The starting design was a 116-residue nanobody aimed at a universal stress protein from Arcanobacterium. It was modelled lying across a helix and a neighbouring strand of the target. All structures and binding effects here are model predictions, not experimental findings.

Target sequence: MTVLIPVRASDLECEAINFGIEYVQTHNEQLRVFLDFASMPQDFANLAEYIQEQIGNLTQKLADAGVDFRVDPVLNGEDLVEKIAAVVDPHGTDTVIVTLKSKTSQVKVQLGSQIQRILLDVPCSVLVRRPSVPDLSAK

Starting nanobody, numbered sequentially along the chain: EVQLVESGGGLVQAGGSLRLSCAASGSISNILEMGWYRQAPGKQRVVVASIFFNGVPNYSNSVKGRFTISRDNAKNTVYLQMNSLKPEDTAVYYCWLRYLTGEEYWGQGTQVTVSS

Predicted structure:
Amino acid sequence: MTVLIPVRASDLECEAINFGIEYVQTHNEQLRVFLDFASMPQDFANLAEYIQEQIGNLTQKLADAGVDFRVDPVLNGEDLVEKIAAVVDPHGTDTVIVTLKSKTSQVKVQLGSQIQRILLDVPCSVLVRRPSVPDLSAK
Amino acid sequence: EVQLVESGGGLVQAGGSLRLSCAASGSISNILEMGWYRQAPGKQRVVVASIFFNGVPNYSNSVKGRFTISRDNAKNTVYLQMNSLKPEDTAVYYCWLRYLTGEEYWGQGTQVTVSS
């Protein structure tokens, strides 16, 4: 059983990665992170170095957590949802974890087009998380 | 276009050690990770350990603390030091390589047999 999490390459400190780490530690499962570079501009300065840096930072974070993990980069020109669907066993017990995005209201959330595609096109269970509500009074 | 050459398998008594090696040649640019899978008779091929281009290792839960993966960058060679071997570790061990693109390549496999 593998827990699969899509993560934007620019957001390695997101709640989704930390939740995924805790989830697989509790269930003693493999964590597979799809690190999404696909939305990066093709003319992004030092893109090759950035890709290596973000993969290195993520792999170090996962190794430090002591989890059984795998990292799949999603490069420019590739499709995140198709890459996830390609590795999921439709007859297995894999789970994809996604996190909804907050609207301008800190309570309301929105269902993005990529999450909609995951729900419809990836043949496995999907765990949908709500984001933490920011504390706007103090932070 | 990449070639993987494995060595180091064999027969060992329980509690013993073996060291596997795998040398990569040919297209060695843009390698994401290298490592080892194993397949016991009648079972699916499963990951044992891997090491990323930056030297960070990853271990399956079944081998943590007993196996150590390492890399010699000058030779593009990975090693798997297998200690405290158990009969349950008996399998064909496959060297494996994955590129940043997700393309994978496999060695021919080497037999490891752990007798009780």

The binder's CDR1 and CDR2 covered a largely nonpolar patch formed by the target's Ile55, Thr59, Phe69, Val71 and Pro73. From CDR3, Arg98 and Glu104 made salt bridges to the target's Asp72 and Arg70, respectively, and framework residues Tyr37, Asn61 and Lys64 added hydrogen bonds.

The first mutant combined L32F and F52Y. The binder's Leu32 had rested on the target's Ile55 and Pro73, and Phe52 on Thr59, Phe69 and Val71. This variant was predicted to bind more tightly than the start, and it became the best design so far. Phe32 kept the same partners, while Tyr52 gained a hydrogen bond to the target's Val71 backbone. That bond may have helped, though neither mutation was tried alone.

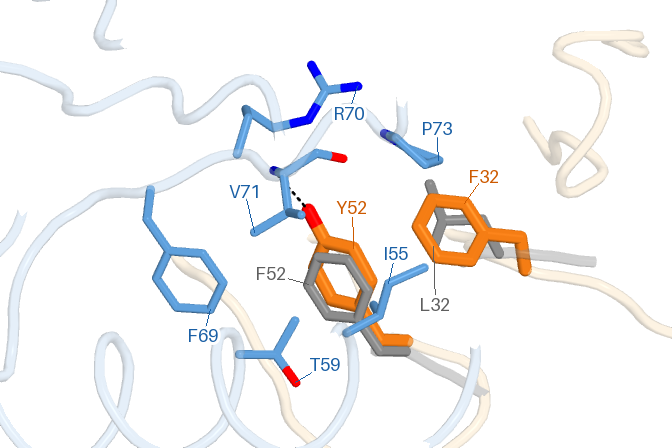
F52Y and L32F near the target's Ile55, Thr59, Val71 and Pro73, with old side chains gray, new ones orange and target residues blue. Throughout, dashed lines are the polar contacts of just the one model drawn; the discussion ignores those that don't recur across predictions.

Next came F32P and N54G, replacing the ring against the target's Ile55 and Pro73 and an amide hydrogen-bonded to its Thr59. Predicted binding was far worse than for the best design so far. No reliable binding arrangement emerged, perhaps because both mutations removed side-chain contacts and altered loop flexibility.

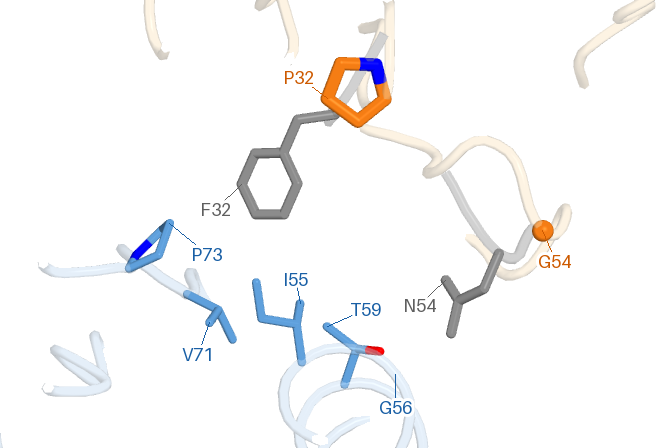
F32P and N54G overlaid on the earlier pose, near the target's Ile55, Thr59 and Pro73.

Y52F, N54L and T101F changed the residues bonded to the target's Val71 and Thr59, plus one that grazed its Leu75 and Glu78. This mutant was predicted to be a much weaker binder. It docked differently, with Phe52 on the target's Ile55 and Pro73, Leu54 on Gln52 and Phe101 on Leu47. The lost hydrogen bonds may have helped position CDR2.

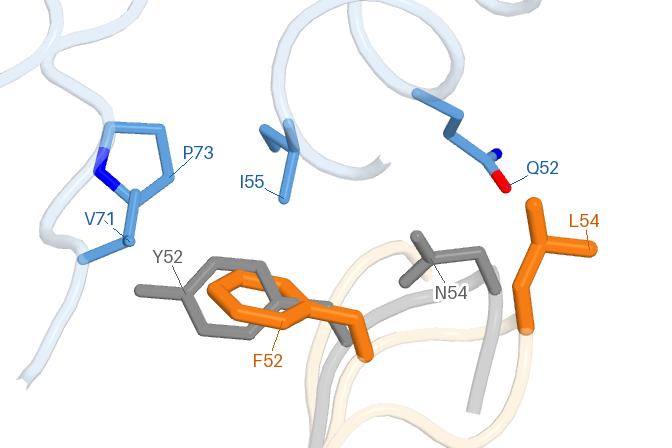
Y52F and N54L near the target's Gln52, Ile55 and Pro73, with the old binder overlaid on the new pose.

Another mutant carried Y52G, V56T and Y59F. Besides Tyr52, it altered Val56, which lay against the target's Thr59 and Gln60, and Tyr59, which brushed its Asp68. Judged against the best design so far, it greatly diminished predicted binding. The model could not place it convincingly, and losing the central ring at 52 was a plausible cause.

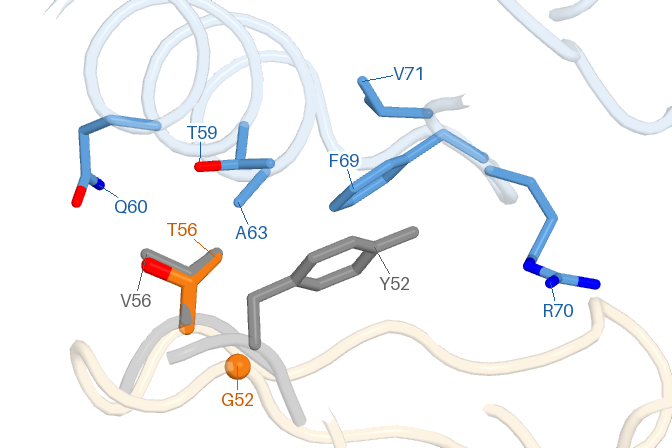
Y52G and V56T overlaid on the earlier pose, near the target's Thr59, Gln60 and Phe69.

F32M, E33K and Y52D replaced both rings on the nonpolar patch and a glutamate paired with the target's Arg70. The variant was expected to bind far less tightly, and its placement was uncertain. Lys33 could repel that arginine, and Asp52 would put a charge on a greasy surface.

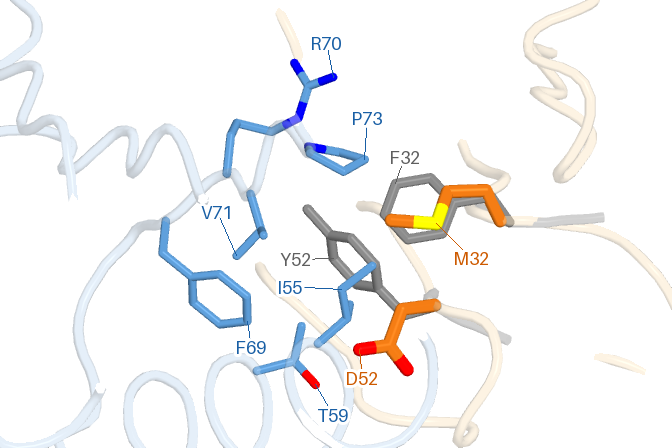
F32M and Y52D overlaid on the earlier pose, near the target's Ile55, Phe69 and Val71.

I31L, Y99F and T101S followed. The binder's Ile31 and Tyr99 had no consistent target contact, and Thr101 only skimmed the target's Leu75 and Glu78. Computed binding was better than that of the best design so far, and all three mutations were kept. Leu31 and Phe99 made no steady contact either, and Ser101 just reached Glu78, so the contacts did not explain the gain.

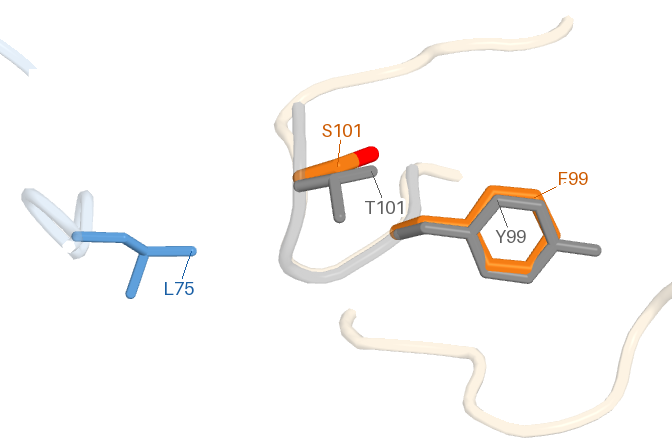
T101S and Y99F, with the target's Leu75.

N54Y, Y59M and R98Y altered the binder's link to the target's Thr59, its light touch on Asp68, and the arginine that bonded to both Asp72 and the Val71 backbone. The result was a far weaker binder in the model, with no dependable pose. Tyrosine cannot form the salt bridge, though the other mutations may also have mattered.

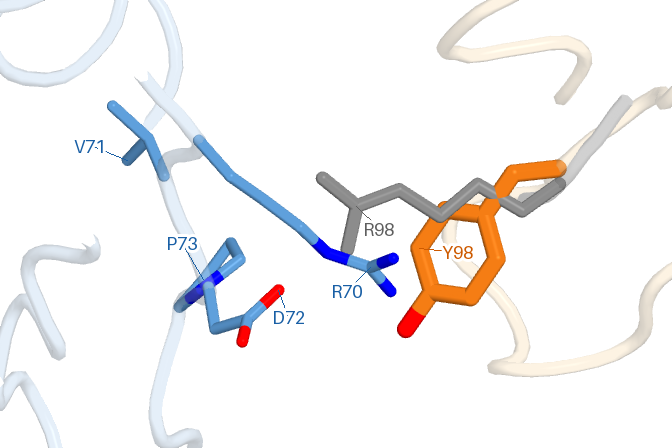
R98Y overlaid on the earlier pose, near the target's Arg70, Val71 and Asp72.

P57L and S101T changed two fringe residues, one just reaching the target's Ala63 and Phe69, the other its Glu78. They conferred essentially no change in predicted binding and were not kept. Both new side chains stayed peripheral, which probably explained the tolerance, and a new hydrogen bond from the binder's Gln44 to the target's Asp89 brought no evident benefit.

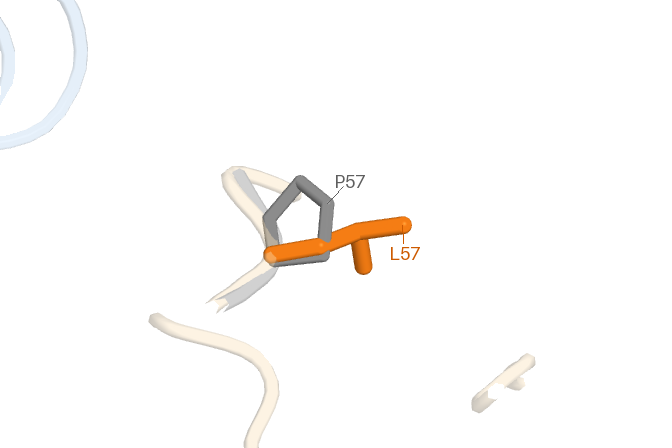
P57L, with no target residue close enough to be drawn.

P57V, W96Q and R98D revisited the binder's Pro57 and Arg98, along with Trp96, which grazed the target's Arg70. This variant was predicted to bind much less tightly. Val57 stayed at the fringe, Gln96 and Asp98 found no steady partner, and the binder's Leu100 left the target's Ile51 and Pro73. A negative charge facing the target's Asp72 may have pushed CDR3 away.

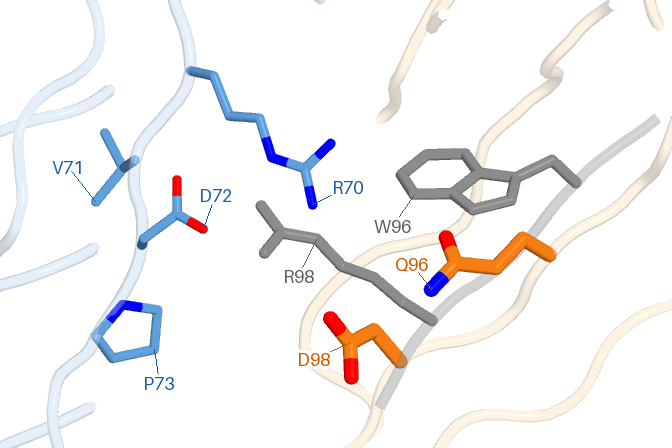
R98D and W96Q near the target's Arg70, Val71 and Asp72.

F53I and R98A replaced a ring lying on the target's Gln52 and Ile55 and the arginine paired with its Asp72. Modelled binding was far worse than for the best design so far. No trustworthy complex formed, plausibly because helix packing and the salt bridge were disturbed together.

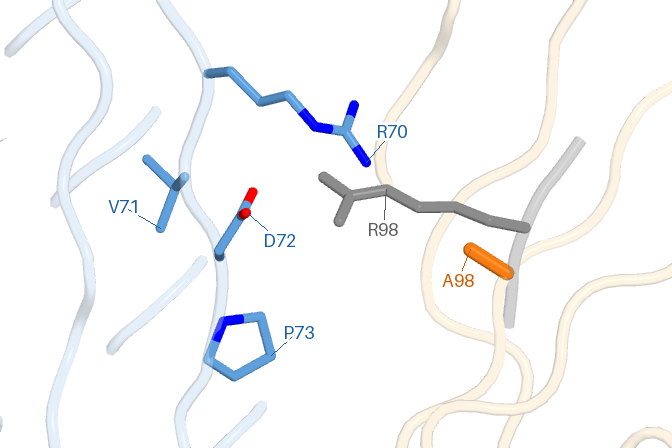
R98A near the target's Val71, Asp72 and Pro73.

Y52L, R98K and E104D changed both residues bonded to the target's Val71 backbone, plus a glutamate by then lacking steady contact. The mutant was a much weaker predicted binder. The pose shifted, leaving Leu52 with only glancing contacts and Asp104 with no stable ones, while Lys98 paired with the target's Glu78 instead of Asp72. Positive charge at 98 was apparently not enough to hold this combination in place.

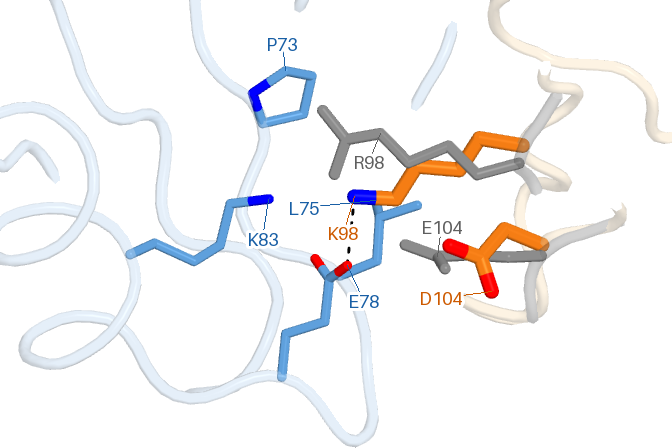
R98K and E104D near the target's Leu75, Glu78 and Lys83, with the old binder overlaid on the new pose.

Y59K and L100I came next. The binder's Tyr59 had brushed the target's Asp68, and Leu100 had nestled against Ile51, Pro73 and Leu75. The pair sharply reduced computed binding. Ile100 traded Pro73 for Gln52, and although Lys59 stayed peripheral, the binder's nearby Asn61 and Lys64 lost their hydrogen bonds. Either end of the interface could have been responsible.

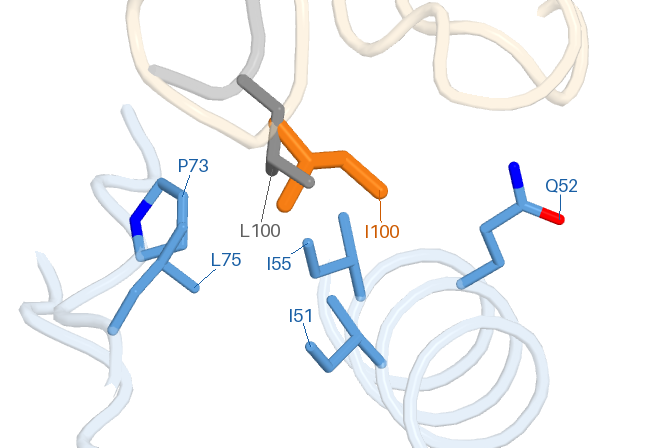
L100I near the target's Ile51, Gln52, Pro73 and Leu75.

L100V and S101L changed the same leucine and the serine bordering the target's Glu78. This variant was predicted to bind less tightly than the best design so far. Both new residues touched the target's Ala48, and Val100 also met Ile51 and Gln52. The binder's Tyr37 and Val56 lost their contacts, suggesting that it had leaned toward that end of the helix at a cost elsewhere.

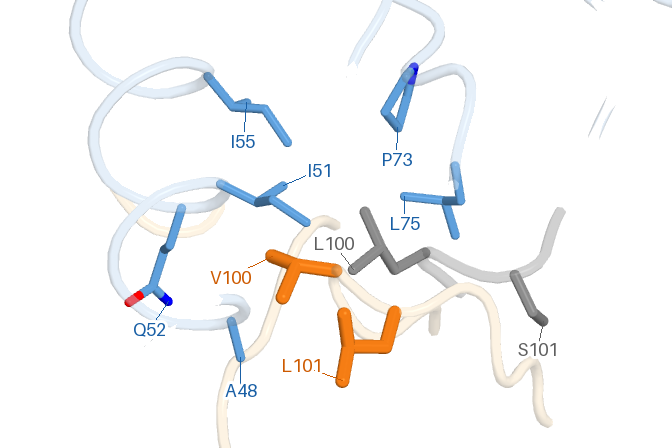
L100V and S101L near the target's Ala48, Ile51 and Gln52.

Y59F and L100S again altered the tyrosine beside the target's Asp68 and the leucine on its Ile51, Pro73 and Leu75. Expected binding was far worse, and the model found no convincing pose. A small, polar serine probably could not cover that nonpolar surface.

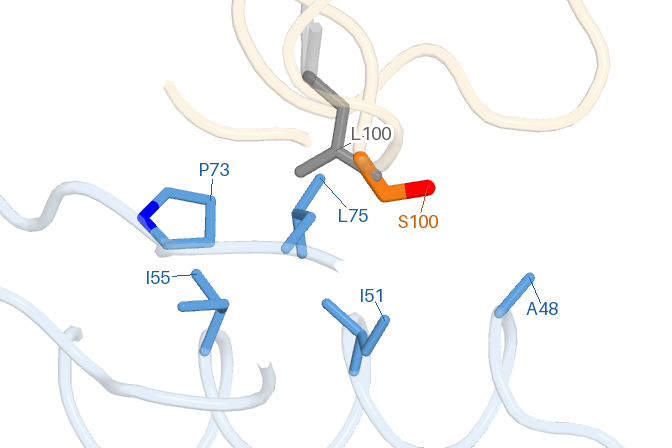
L100S near the target's Ile51, Pro73 and Leu75.

F32L, Y59H and L100F changed those same two positions and restored the original leucine opposite the target's Ile55 and Pro73. This mutant was predicted to be a stronger binder and became the best design so far. Leu32 kept those partners, His59 stayed marginal, and Phe100 lay along the target's Ile51, Gln52 and Ile55. The binder's Asn54 and Asn58 gained hydrogen bonds to the target's Gly56 backbone and Asp68, respectively. The larger ring at 100 may have fitted the helix better, but its effect was not isolated.

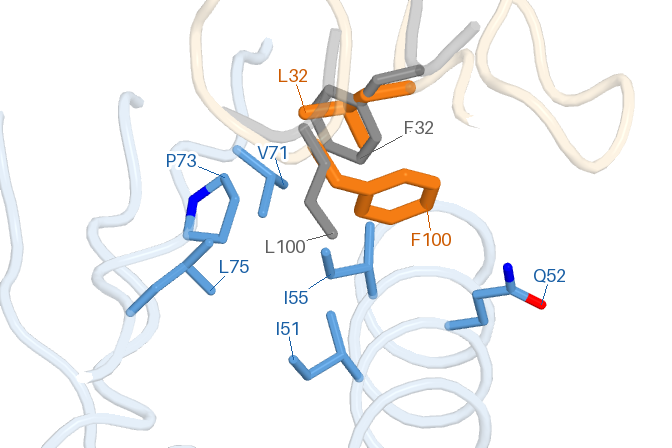
L100F and F32L near the target's Ile51, Gln52, Ile55 and Pro73.

L32V, Y52H and N54M altered the binder's contacts with the target's Ile55 and Pro73, its ring on Thr59 and Phe69, and its hydrogen bonds to Gly56 and Thr59. Together they greatly diminished predicted binding and left the pose unresolved. The smaller residues at 32 and 52 may have underfilled the patch, and methionine lacks asparagine's hydrogen-bonding amide.

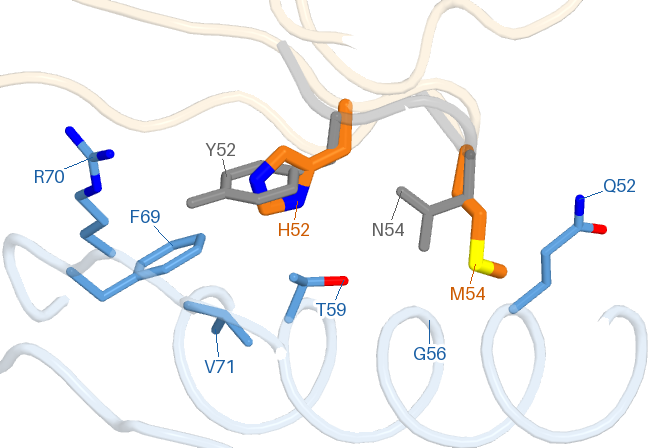
Y52H and N54M overlaid on the earlier pose, near the target's Gly56, Thr59 and Val71.

N30G, P57T and S101N changed a residue with no steady contact, one skimming the target's Ala63 and Phe69, and one skimming its Leu75 and Glu78. The variant was predicted to bind about as tightly as the best design so far and was not kept. All three positions remained marginal, so probably little was at stake.

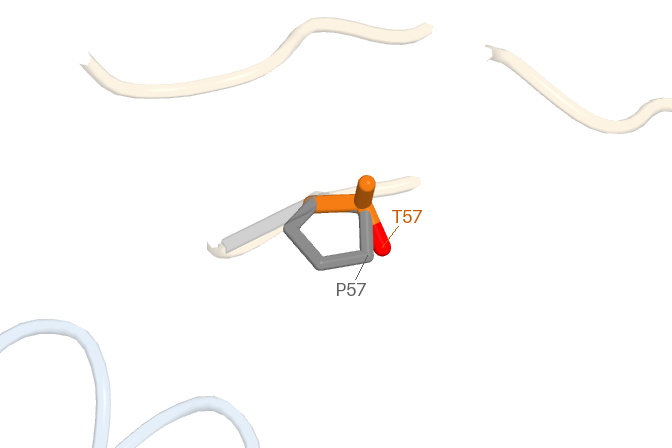
P57T, with no target residue near enough to be drawn.

The best design overall was the one produced by F32L, Y59H and L100F. It differed from the start by I31L, F52Y, Y59H, Y99F, L100F and T101S, and it was predicted to bind far better, with a confidently modelled interface.

Final sequence: EVQLVESGGGLVQAGGSLRLSCAASGSISNLLEMGWYRQAPGKQRVVVASIYFNGVPNHSNSVKGRFTISRDNAKNTVYLQMNSLKPEDTAVYYCWLRFFSGEEYWGQGTQVTVSS

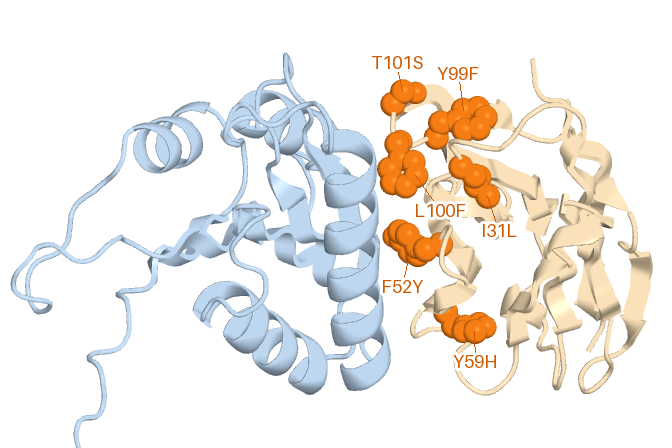
The final complex, with the target pale blue, the binder pale orange and side chains that differ from the start as orange spheres.

For this target, the predictions favored nonpolar cover on the helix and polar anchors beside it. On the binder, that meant leucine or phenylalanine at 32 and 100, Phe53 against the target's Gln52 and Ile55, and Tyr52 lying on Thr59 and Phe69 while bonding to the Val71 backbone. Asn54 and Arg98 supplied bonds to the target's Thr59 and Asp72, respectively, supported by the binder's Tyr37, Asn58, Asn61 and Lys64. Binder positions 30, 57 and 101 tolerated some variety.

The predictions argued against replacing Asn54 or Arg98, putting small or charged residues at 52, or using serine, valine or isoleucine at 100. Every mutant carried several mutations, so these preferences were inferred from combinations.